User: What is the target?

Expert: It is a cyclophilin TM1367-like domain-containing protein from Hyphomicrobiales, possibly just one domain of it.

User: The binder is a nanobody, and both chains are numbered sequentially.

Target sequence: MKLILNMAGRDTCAIEIWEDRYPAVAEALRKILPVTSIAQHGKIVGDLLYFCLPVVMPNEKPQTLTEICKERRAAKGTAGGSVCFYGPRQQICIYYGDDVSPEPFELSYCGEIIEGATEMELAAVKTWTSPGVPLTLRLA

Starting nanobody: EVQLVESGGGVVQPGGSLRLSCVASRIIVSKSVMAWYRQTPGNQRDWLATIVFDGILRYADSVKGRFTVSRDNAKNTVYLQMNSLRPEDTALYYCRDKLTGYWGQGTLVTVSS

The two are predicted to dock like this:
Amino acid sequence: MKLILNMAGRDTCAIEIWEDRYPAVAEALRKILPVTSIAQHGKIVGDLLYFCLPVVMPNEKPQTLTEICKERRAAKGTAGGSVCFYGPRQQICIYYGDDVSPEPFELSYCGEIIEGATEMELAAVKTWTSPGVPLTLRLA
Amino acid sequence: EVQLVESGGGVVQPGGSLRLSCVASRIIVSKSVMAWYRQTPGNQRDWLATIVFDGILRYADSVKGRFTVSRDNAKNTVYLQMNSLRPEDTALYYCRDKLTGYWGQGTLVTVSS
Repeated sequence: MKLILNMAGRDTCAIEIWEDRYPAVAEALRKILPVTSIAQHGKIVGDLLYFCLPVVMPNEKPQTLTEICKERRAAKGTAGGSVCFYGPRQQICIYYGDDVSPEPFELSYCGEIIEGATEMELAAVKTWTSPGVPLTLRLA
Repeated sequence: EVQLVESGGGVVQPGGSLRLSCVASRIIVSKSVMAWYRQTPGNQRDWLATIVFDGILRYADSVKGRFTVSRDNAKNTVYLQMNSLRPEDTALYYCRDKLTGYWGQGTLVTVSS
């Protein structure tokens, strides 16, 4: 399942949702896309950009953030580019770099950035200085 | 265009200290998100520390308690104070402005007995 994330009127990155492993997340997303939301920076969590979606479901195949970062570093050499769904707050969480607090929170590690990772990082870091960035998520 | 010039690298014995400097031009370090990275041959650059315009300081677990990031706004300069250096700290050290994505050229640190 390929998505386009548009931040502040600019197509910023492409995201792959691994629907074979996360069919409930993929199905929930299909029901609501295209969707508009507001990006916020996770500041004290580190290299986190998050936004809310009108999706009410528990985490699918939950893993701790520590486990997700460890798995991704082993596979890709960086924690950056992970896309997670966080059911308790109805959020997509995008971790765009390696500065990630070791948190006990469980998330659905449901996808990754496949194109525009550098553009996404630049756009995400700017949300520290300019919070509340409008975004749109749509099927590619 | 943004320029970042690192300096202060050199050869030091285990347990020693070094202070790296990153002088910036065409950006204001006190209004940016500045970070330090290091790279060993054949590996990706590893994030070490971040200093944010609002005063937040963040550190990788591998350097927490040994390294300190700071800045001097009058000199438009970011520092990395490295204490209790170990042979595994041997690397090319880079400064980065995260808001623009620009990298410095790097400064070499060698820790050997």

Where is the site?

Expert: It spans a helical stretch of the target, including Glu121, Leu122, Val125, Lys126, Trp128 and Thr129, and loops carrying Lys43 to Asp47, Asp98, Asp99 and Ser101. All structures and binding outcomes here come from computation, not experiment. Replacements are always in the nanobody, and the partners they touch belong to the target.

User: Take V52I, F53W and R58F in CDR2. Val52 and Phe53 rest on Trp128, Phe53 also on Thr129. Arg58 pairs with Asp99 and hydrogen-bonds to Ser101 and the Ile44 and Val45 backbone. Would this variant outcompete the starting sequence?

Expert: No, it is predicted to lose heavily, so the start remains the parent sequence. No reliable pose emerges. Phenylalanine cannot supply arginine's charge or hydrogen bonds, though added bulk beside Trp128 may also matter.

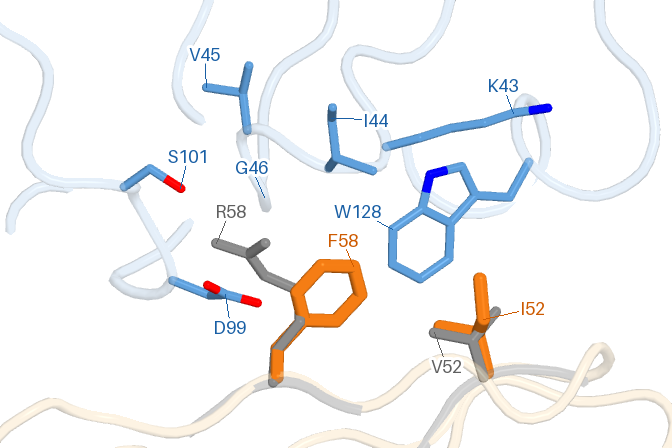
R58F and V52I laid onto the earlier pose near Asp99 and Trp128, with old side chains gray, new ones orange and target residues blue. Dashes in these pictures mark polar contacts in a single prediction; some don't hold up in repeat predictions, and the text doesn't count them.

User: Rate V52S with G101R. Val52 lies against Trp128, and Gly101 in CDR3 grazes Leu122.

Expert: Beneficial, most likely, and this becomes the parent sequence. Ser52 still meets Trp128, while Arg101 lies along Leu122 and takes over the Glu121 salt bridge from the binder's Arg96. The binder's Asp54 also pairs with Lys43. Better charge pairing may explain the gain, but neither replacement is isolated.

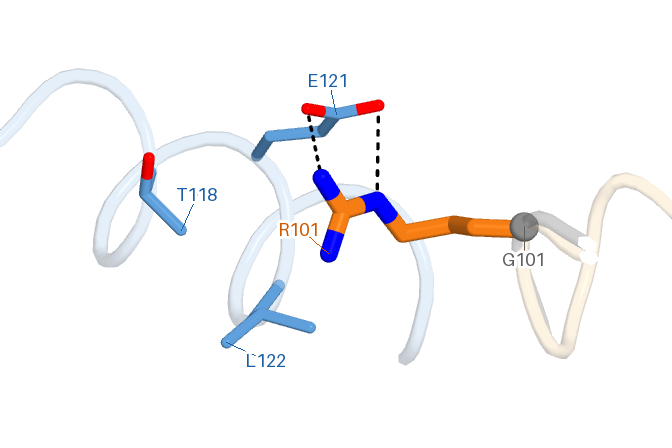
G101R near Glu121 and Leu122, with the old binder laid onto the new pose.

User: Val33 in CDR1 touches Trp128, and Asp54 in CDR2 pairs with Lys43. Is V33M with D54E an upgrade or a downgrade?

Expert: A large predicted downgrade, so the parent sequence stays. Met33 still touches Trp128, and Glu54 keeps Lys43 while adding a hydrogen bond to Trp128. Some contacts elsewhere go and others appear, leaving the loss without a clear explanation.

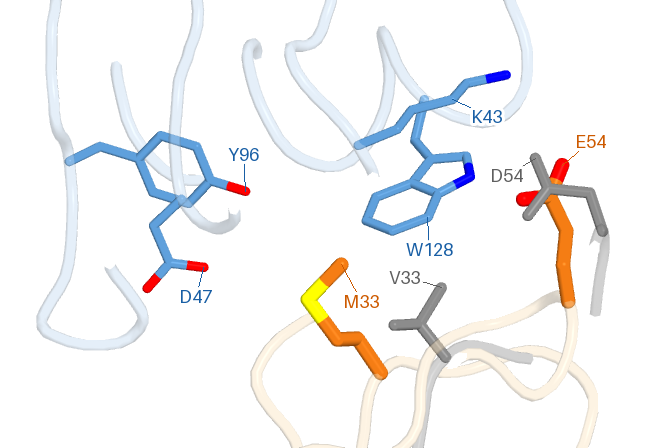
D54E and V33M near Lys43 and Trp128.

User: In CDR3, Arg96 brushes Glu121, and Lys98 forms salt bridges with Asp47 and Asp99. What is the net effect of R96T with K98L?

Expert: A large net loss in predicted binding, and the variant is dropped. It has no dependable pose. Removing positive charges that face an acidic surface is the likely cause.

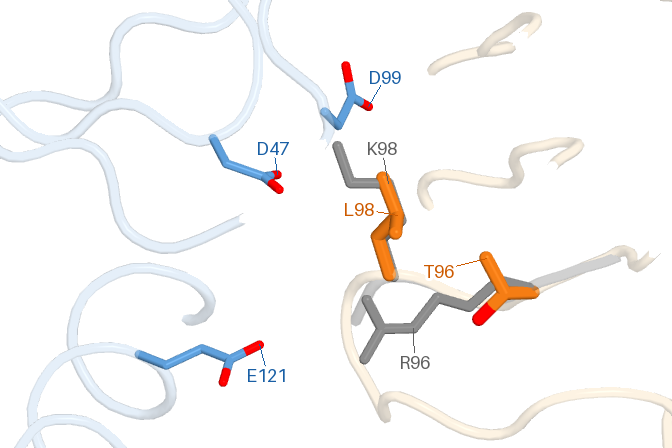
K98L and R96T laid onto the earlier pose near Asp47, Asp99 and Glu121.

User: Does binding get worse or better with T50S, R58T and R96E? Thr50 in CDR2 hydrogen-bonds to Asp99, Arg58 grips Ile44, Val45, Asp99 and Ser101, and Arg96 skims Glu121.

Expert: Much worse, most likely, so the parent sequence holds. The complex cannot be modelled confidently. Threonine is probably too short to replace Arg58, and Glu96 could repel Glu121.

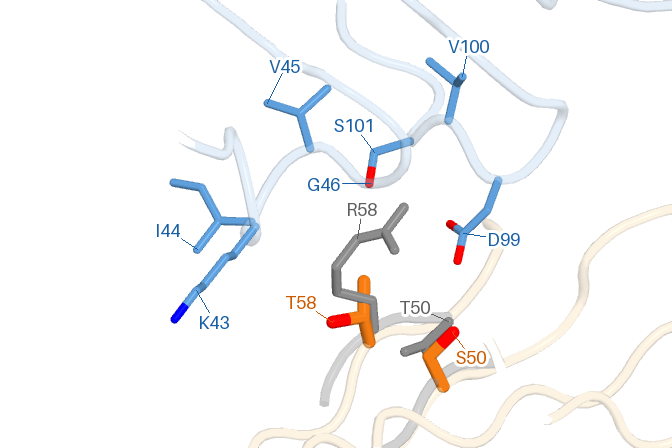
R58T and T50S laid onto the earlier pose near Ile44, Asp99 and Ser101.

User: Ser52 contacts Trp128, Phe53 covers Trp128 and Thr129, and Arg101 engages Glu121 and Leu122. Would S52G, F53N and R101G outcompete the parent sequence?

Expert: Yes, plausibly, and this variant takes its place. Asn53 hydrogen-bonds to Trp128 and rests on Thr129, while Gly52 and Gly101 make only glancing contact. The binder's Thr50 and Asp54 now reach Trp128, and Val33 reaches Val125. Smaller side chains may let CDR2 settle against the helix.

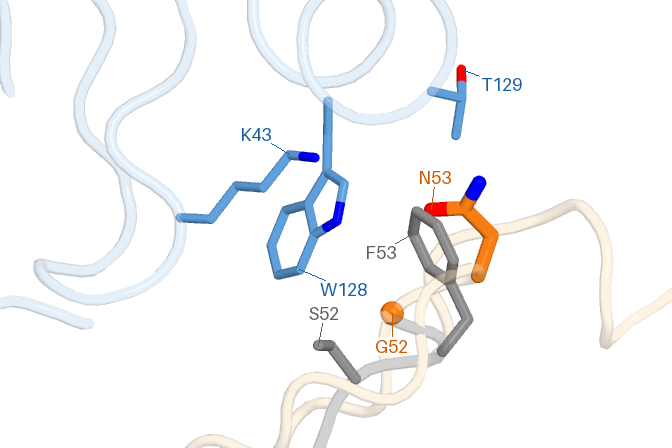
F53N and S52G near Trp128 and Thr129.

User: Rate G52V, N53F and I56L, all in CDR2. Gly52 grazes Trp128, Asn53 meets Trp128 and Thr129, and Ile56 lies against Lys43 and Trp128.

Expert: Very harmful, most likely, so it is set aside. Val52 and Phe53 touch Trp128, but Leu56 shifts to Ile44, the binder's Thr50 leaves Trp128, and Asp54 loses both Lys43 and Trp128. The added bulk may displace the loop.

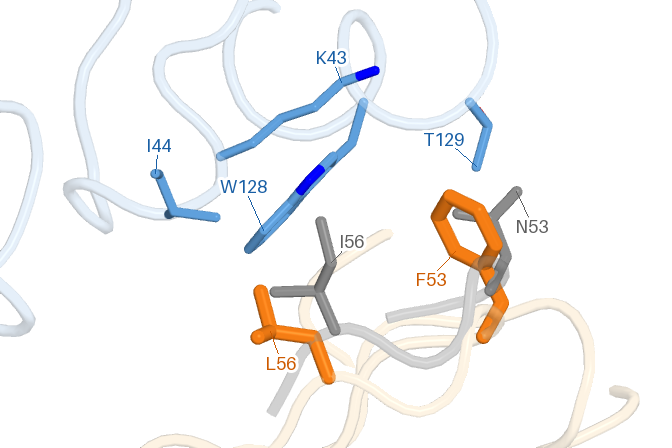
I56L and N53F near Lys43, Ile44, Trp128 and Thr129.

User: Ile28 in CDR1 has no lasting contact, Gly52 skims Trp128, and Lys98 pairs with Asp47 and touches Val125. Are I28T, G52S and K98R an upgrade or a downgrade?

Expert: A predicted upgrade, giving a new parent sequence. Thr28 stays free, Ser52 rests on Trp128, and Arg98 keeps lysine's partners while also pairing with Glu121. Arginine's broad charged tip plausibly links the target's loop and helix, although the credit may be shared.

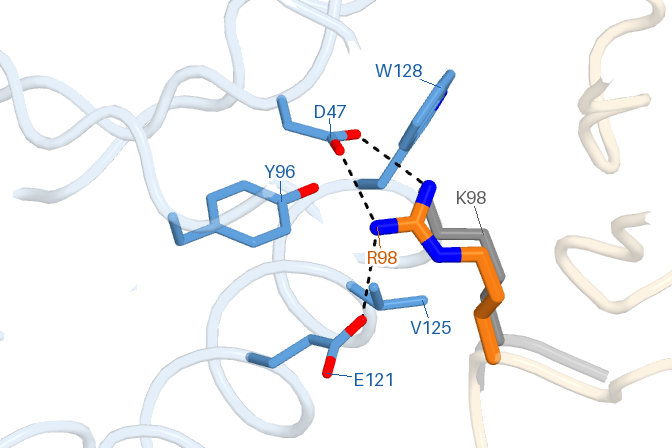
K98R near Asp47, Glu121 and Val125.

User: What is the net effect of T50V, N53S and R96Q? Thr50 leans on Trp128, Asn53 on Thr129, and Arg96 pairs with Glu121.

Expert: A large predicted loss, leaving the parent sequence unchanged. Val50 only brushes Asp99, Ser53 hardly reaches Thr129, and neutral Gln96 has no steady partner. Each loosens a contact with the helix, so all may contribute.

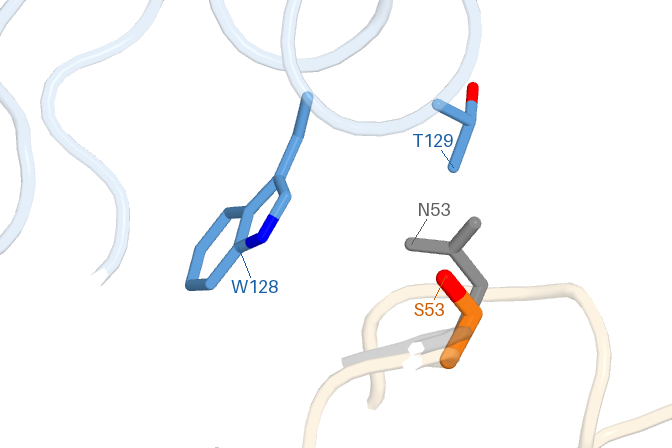
N53S near Trp128 and Thr129.

User: Ser52 touches Trp128, Arg98 holds Asp47, Glu121 and Val125, and Gly101 grazes Leu122. Does binding get worse or better with S52G, R98S and G101R?

Expert: Far worse, most likely, with no credible pose, so nothing carries forward. Gly52 and Arg101 have each appeared in an improved variant, which points to Ser98, a short side chain with no charge for Asp47.

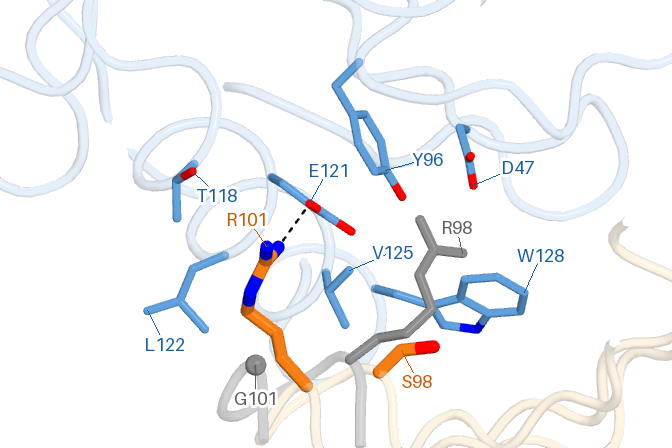
R98S and G101R near Asp47, Glu121 and Leu122.

User: Would V33I, N53F and R98K outcompete the parent sequence? Val33 sits on Val125 and Trp128, Asn53 on Thr129, and Arg98 bridges Asp47 and Glu121.

Expert: No, it is expected to lose by a wide margin and is not kept. Ile33 misses Val125, and Lys98 misses Glu121. Phe53 covers Trp128 and Thr129, but the binder's Thr50 loses Trp128 and Asp54 loses Lys43, again suggesting a displaced CDR2.

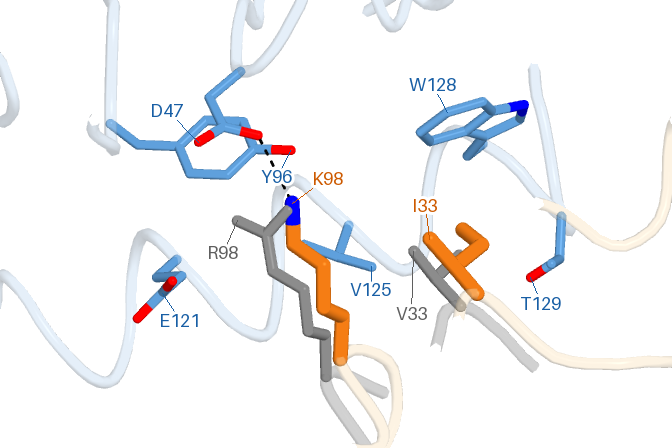
R98K and V33I near Asp47, Glu121, Val125 and Trp128.

User: Rate D54Y with L99E. Asp54 pairs with Lys43, and Leu99 in CDR3 lies across Val125, Lys126 and Thr129.

Expert: Harmful, most likely, so the parent sequence stands. Tyr54 rests against Lys43 and Trp128 without a salt bridge. Glu99 hydrogen-bonds to Thr129 but leaves Val125 and Lys126. The new contacts apparently do not repay the lost charge pair and nonpolar cover.

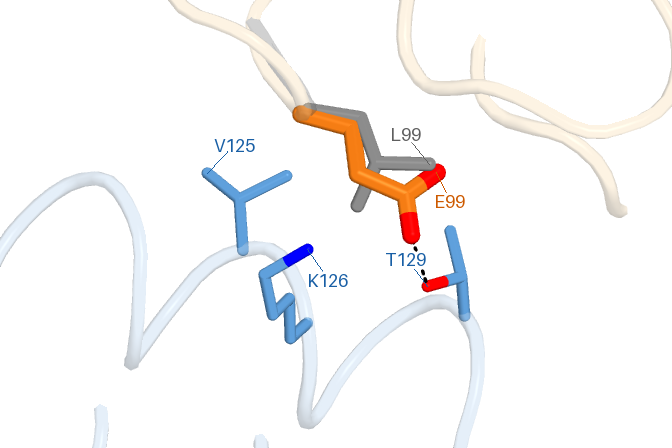
L99E near Val125, Lys126 and Thr129.

User: Arg58 holds Ile44, Asp99 and Ser101, Arg96 pairs with Glu121, and Leu99 covers the helix around Val125. Are R58S, R96W and L99I an upgrade or a downgrade?

Expert: A steep predicted downgrade, and the variant is discarded. No convincing pose forms, as in the other variants lacking Arg58. Losing its polar network is a likely cause, perhaps compounded by losing Arg96's charge.

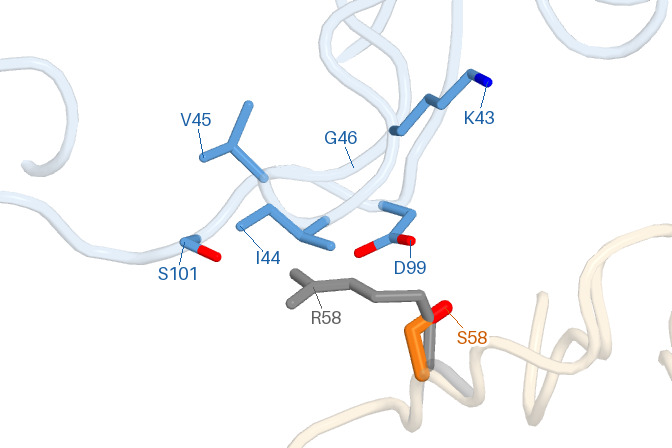
R58S laid onto the earlier pose near Ile44, Asp99 and Ser101.

User: What is the net effect of D54S with R98K? Asp54 pairs with Lys43, and Arg98 with Asp47 and Glu121.

Expert: A large loss in modelled binding, so the parent sequence remains. Ser54 finds no steady partner, and Lys98 keeps Asp47 and Val125 but not Glu121. Weaker charge pairing in both loops probably matters.

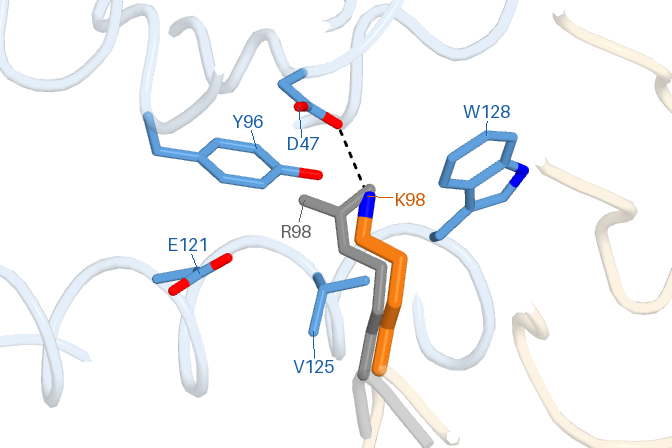
R98K near Asp47, Glu121 and Val125.

User: Lys31 in CDR1 brushes Thr129, Asn53 rests on it, and Arg98 holds Asp47, Glu121 and Val125. Does binding get worse or better with K31S, N53F and R98K?

Expert: Much worse, most likely, and it is not adopted. Ser31 makes no lasting contact, and Lys98 retains only Asp47. Phe53 meets Trp128 and Thr129 while the binder's Thr50 loses Trp128, so the ring may crowd its neighbors.

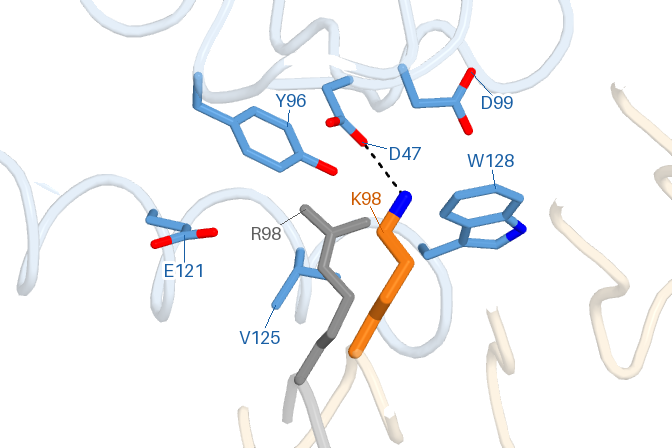
R98K near Asp47, Glu121 and Val125.

User: From those same contacts, would K31S, N53H and R98K outcompete the parent sequence?

Expert: No, plausibly it would lose, though less heavily, and the parent sequence stays. Ser31 grazes Thr129, His53 touches Trp128 and Thr129, and Lys98 keeps Asp47 and Val125 without Glu121. Only position 53 differs from the previous variant, suggesting that smaller, more polar histidine fits better than phenylalanine.

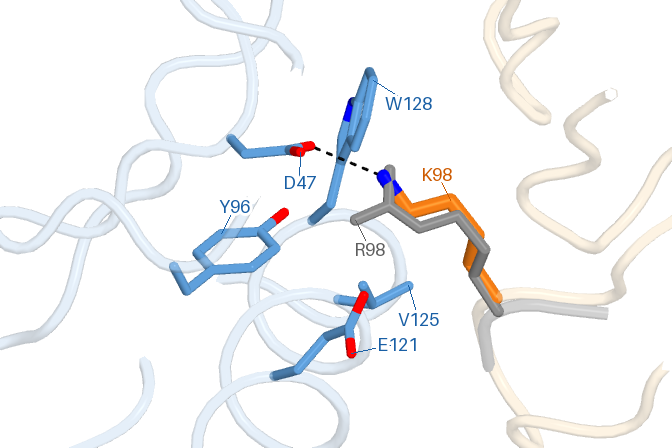
R98K beside Asp47, Glu121 and Val125.

User: Which design is best overall?

Expert: The one carrying I28T, V52S, F53N and K98R relative to the start. It is predicted to bind far better, with a confidently modelled interface.

Final nanobody: EVQLVESGGGVVQPGGSLRLSCVASRITVSKSVMAWYRQTPGNQRDWLATISNDGILRYADSVKGRFTVSRDNAKNTVYLQMNSLRPEDTALYYCRDRLTGYWGQGTLVTVSS

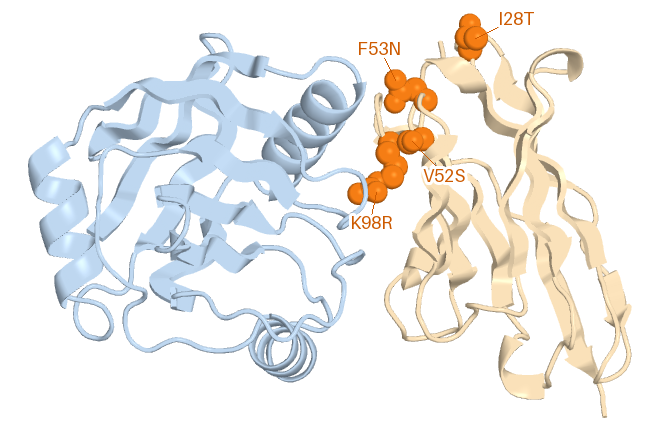
The whole final complex, with the target pale blue, the binder pale orange and side chains differing from the start as orange spheres.

User: What does this target want from a binder?

Expert: The predictions favor arginines facing its acidic residues: Arg58 for Asp99, Ser101 and the Ile44 backbone, Arg98 for Asp47 and Glu121, and Arg96 for Glu121. The binder's Asp54 complements the target's Lys43.

Around the target's Trp128 and Thr129, they favor compact side chains such as Thr50, Ser52 and Asn53. The binder's Val33, Ile56 and Leu99 provide nonpolar cover for Val125 and Trp128, and framework Trp47 rests on the target's Asp98 and Asp99.

They argue against replacing Arg58, removing positive charge at 96 or 98, losing the acid at 54, or putting bulky aromatics at 53. Because the replacements come in groups, these preferences remain inferences.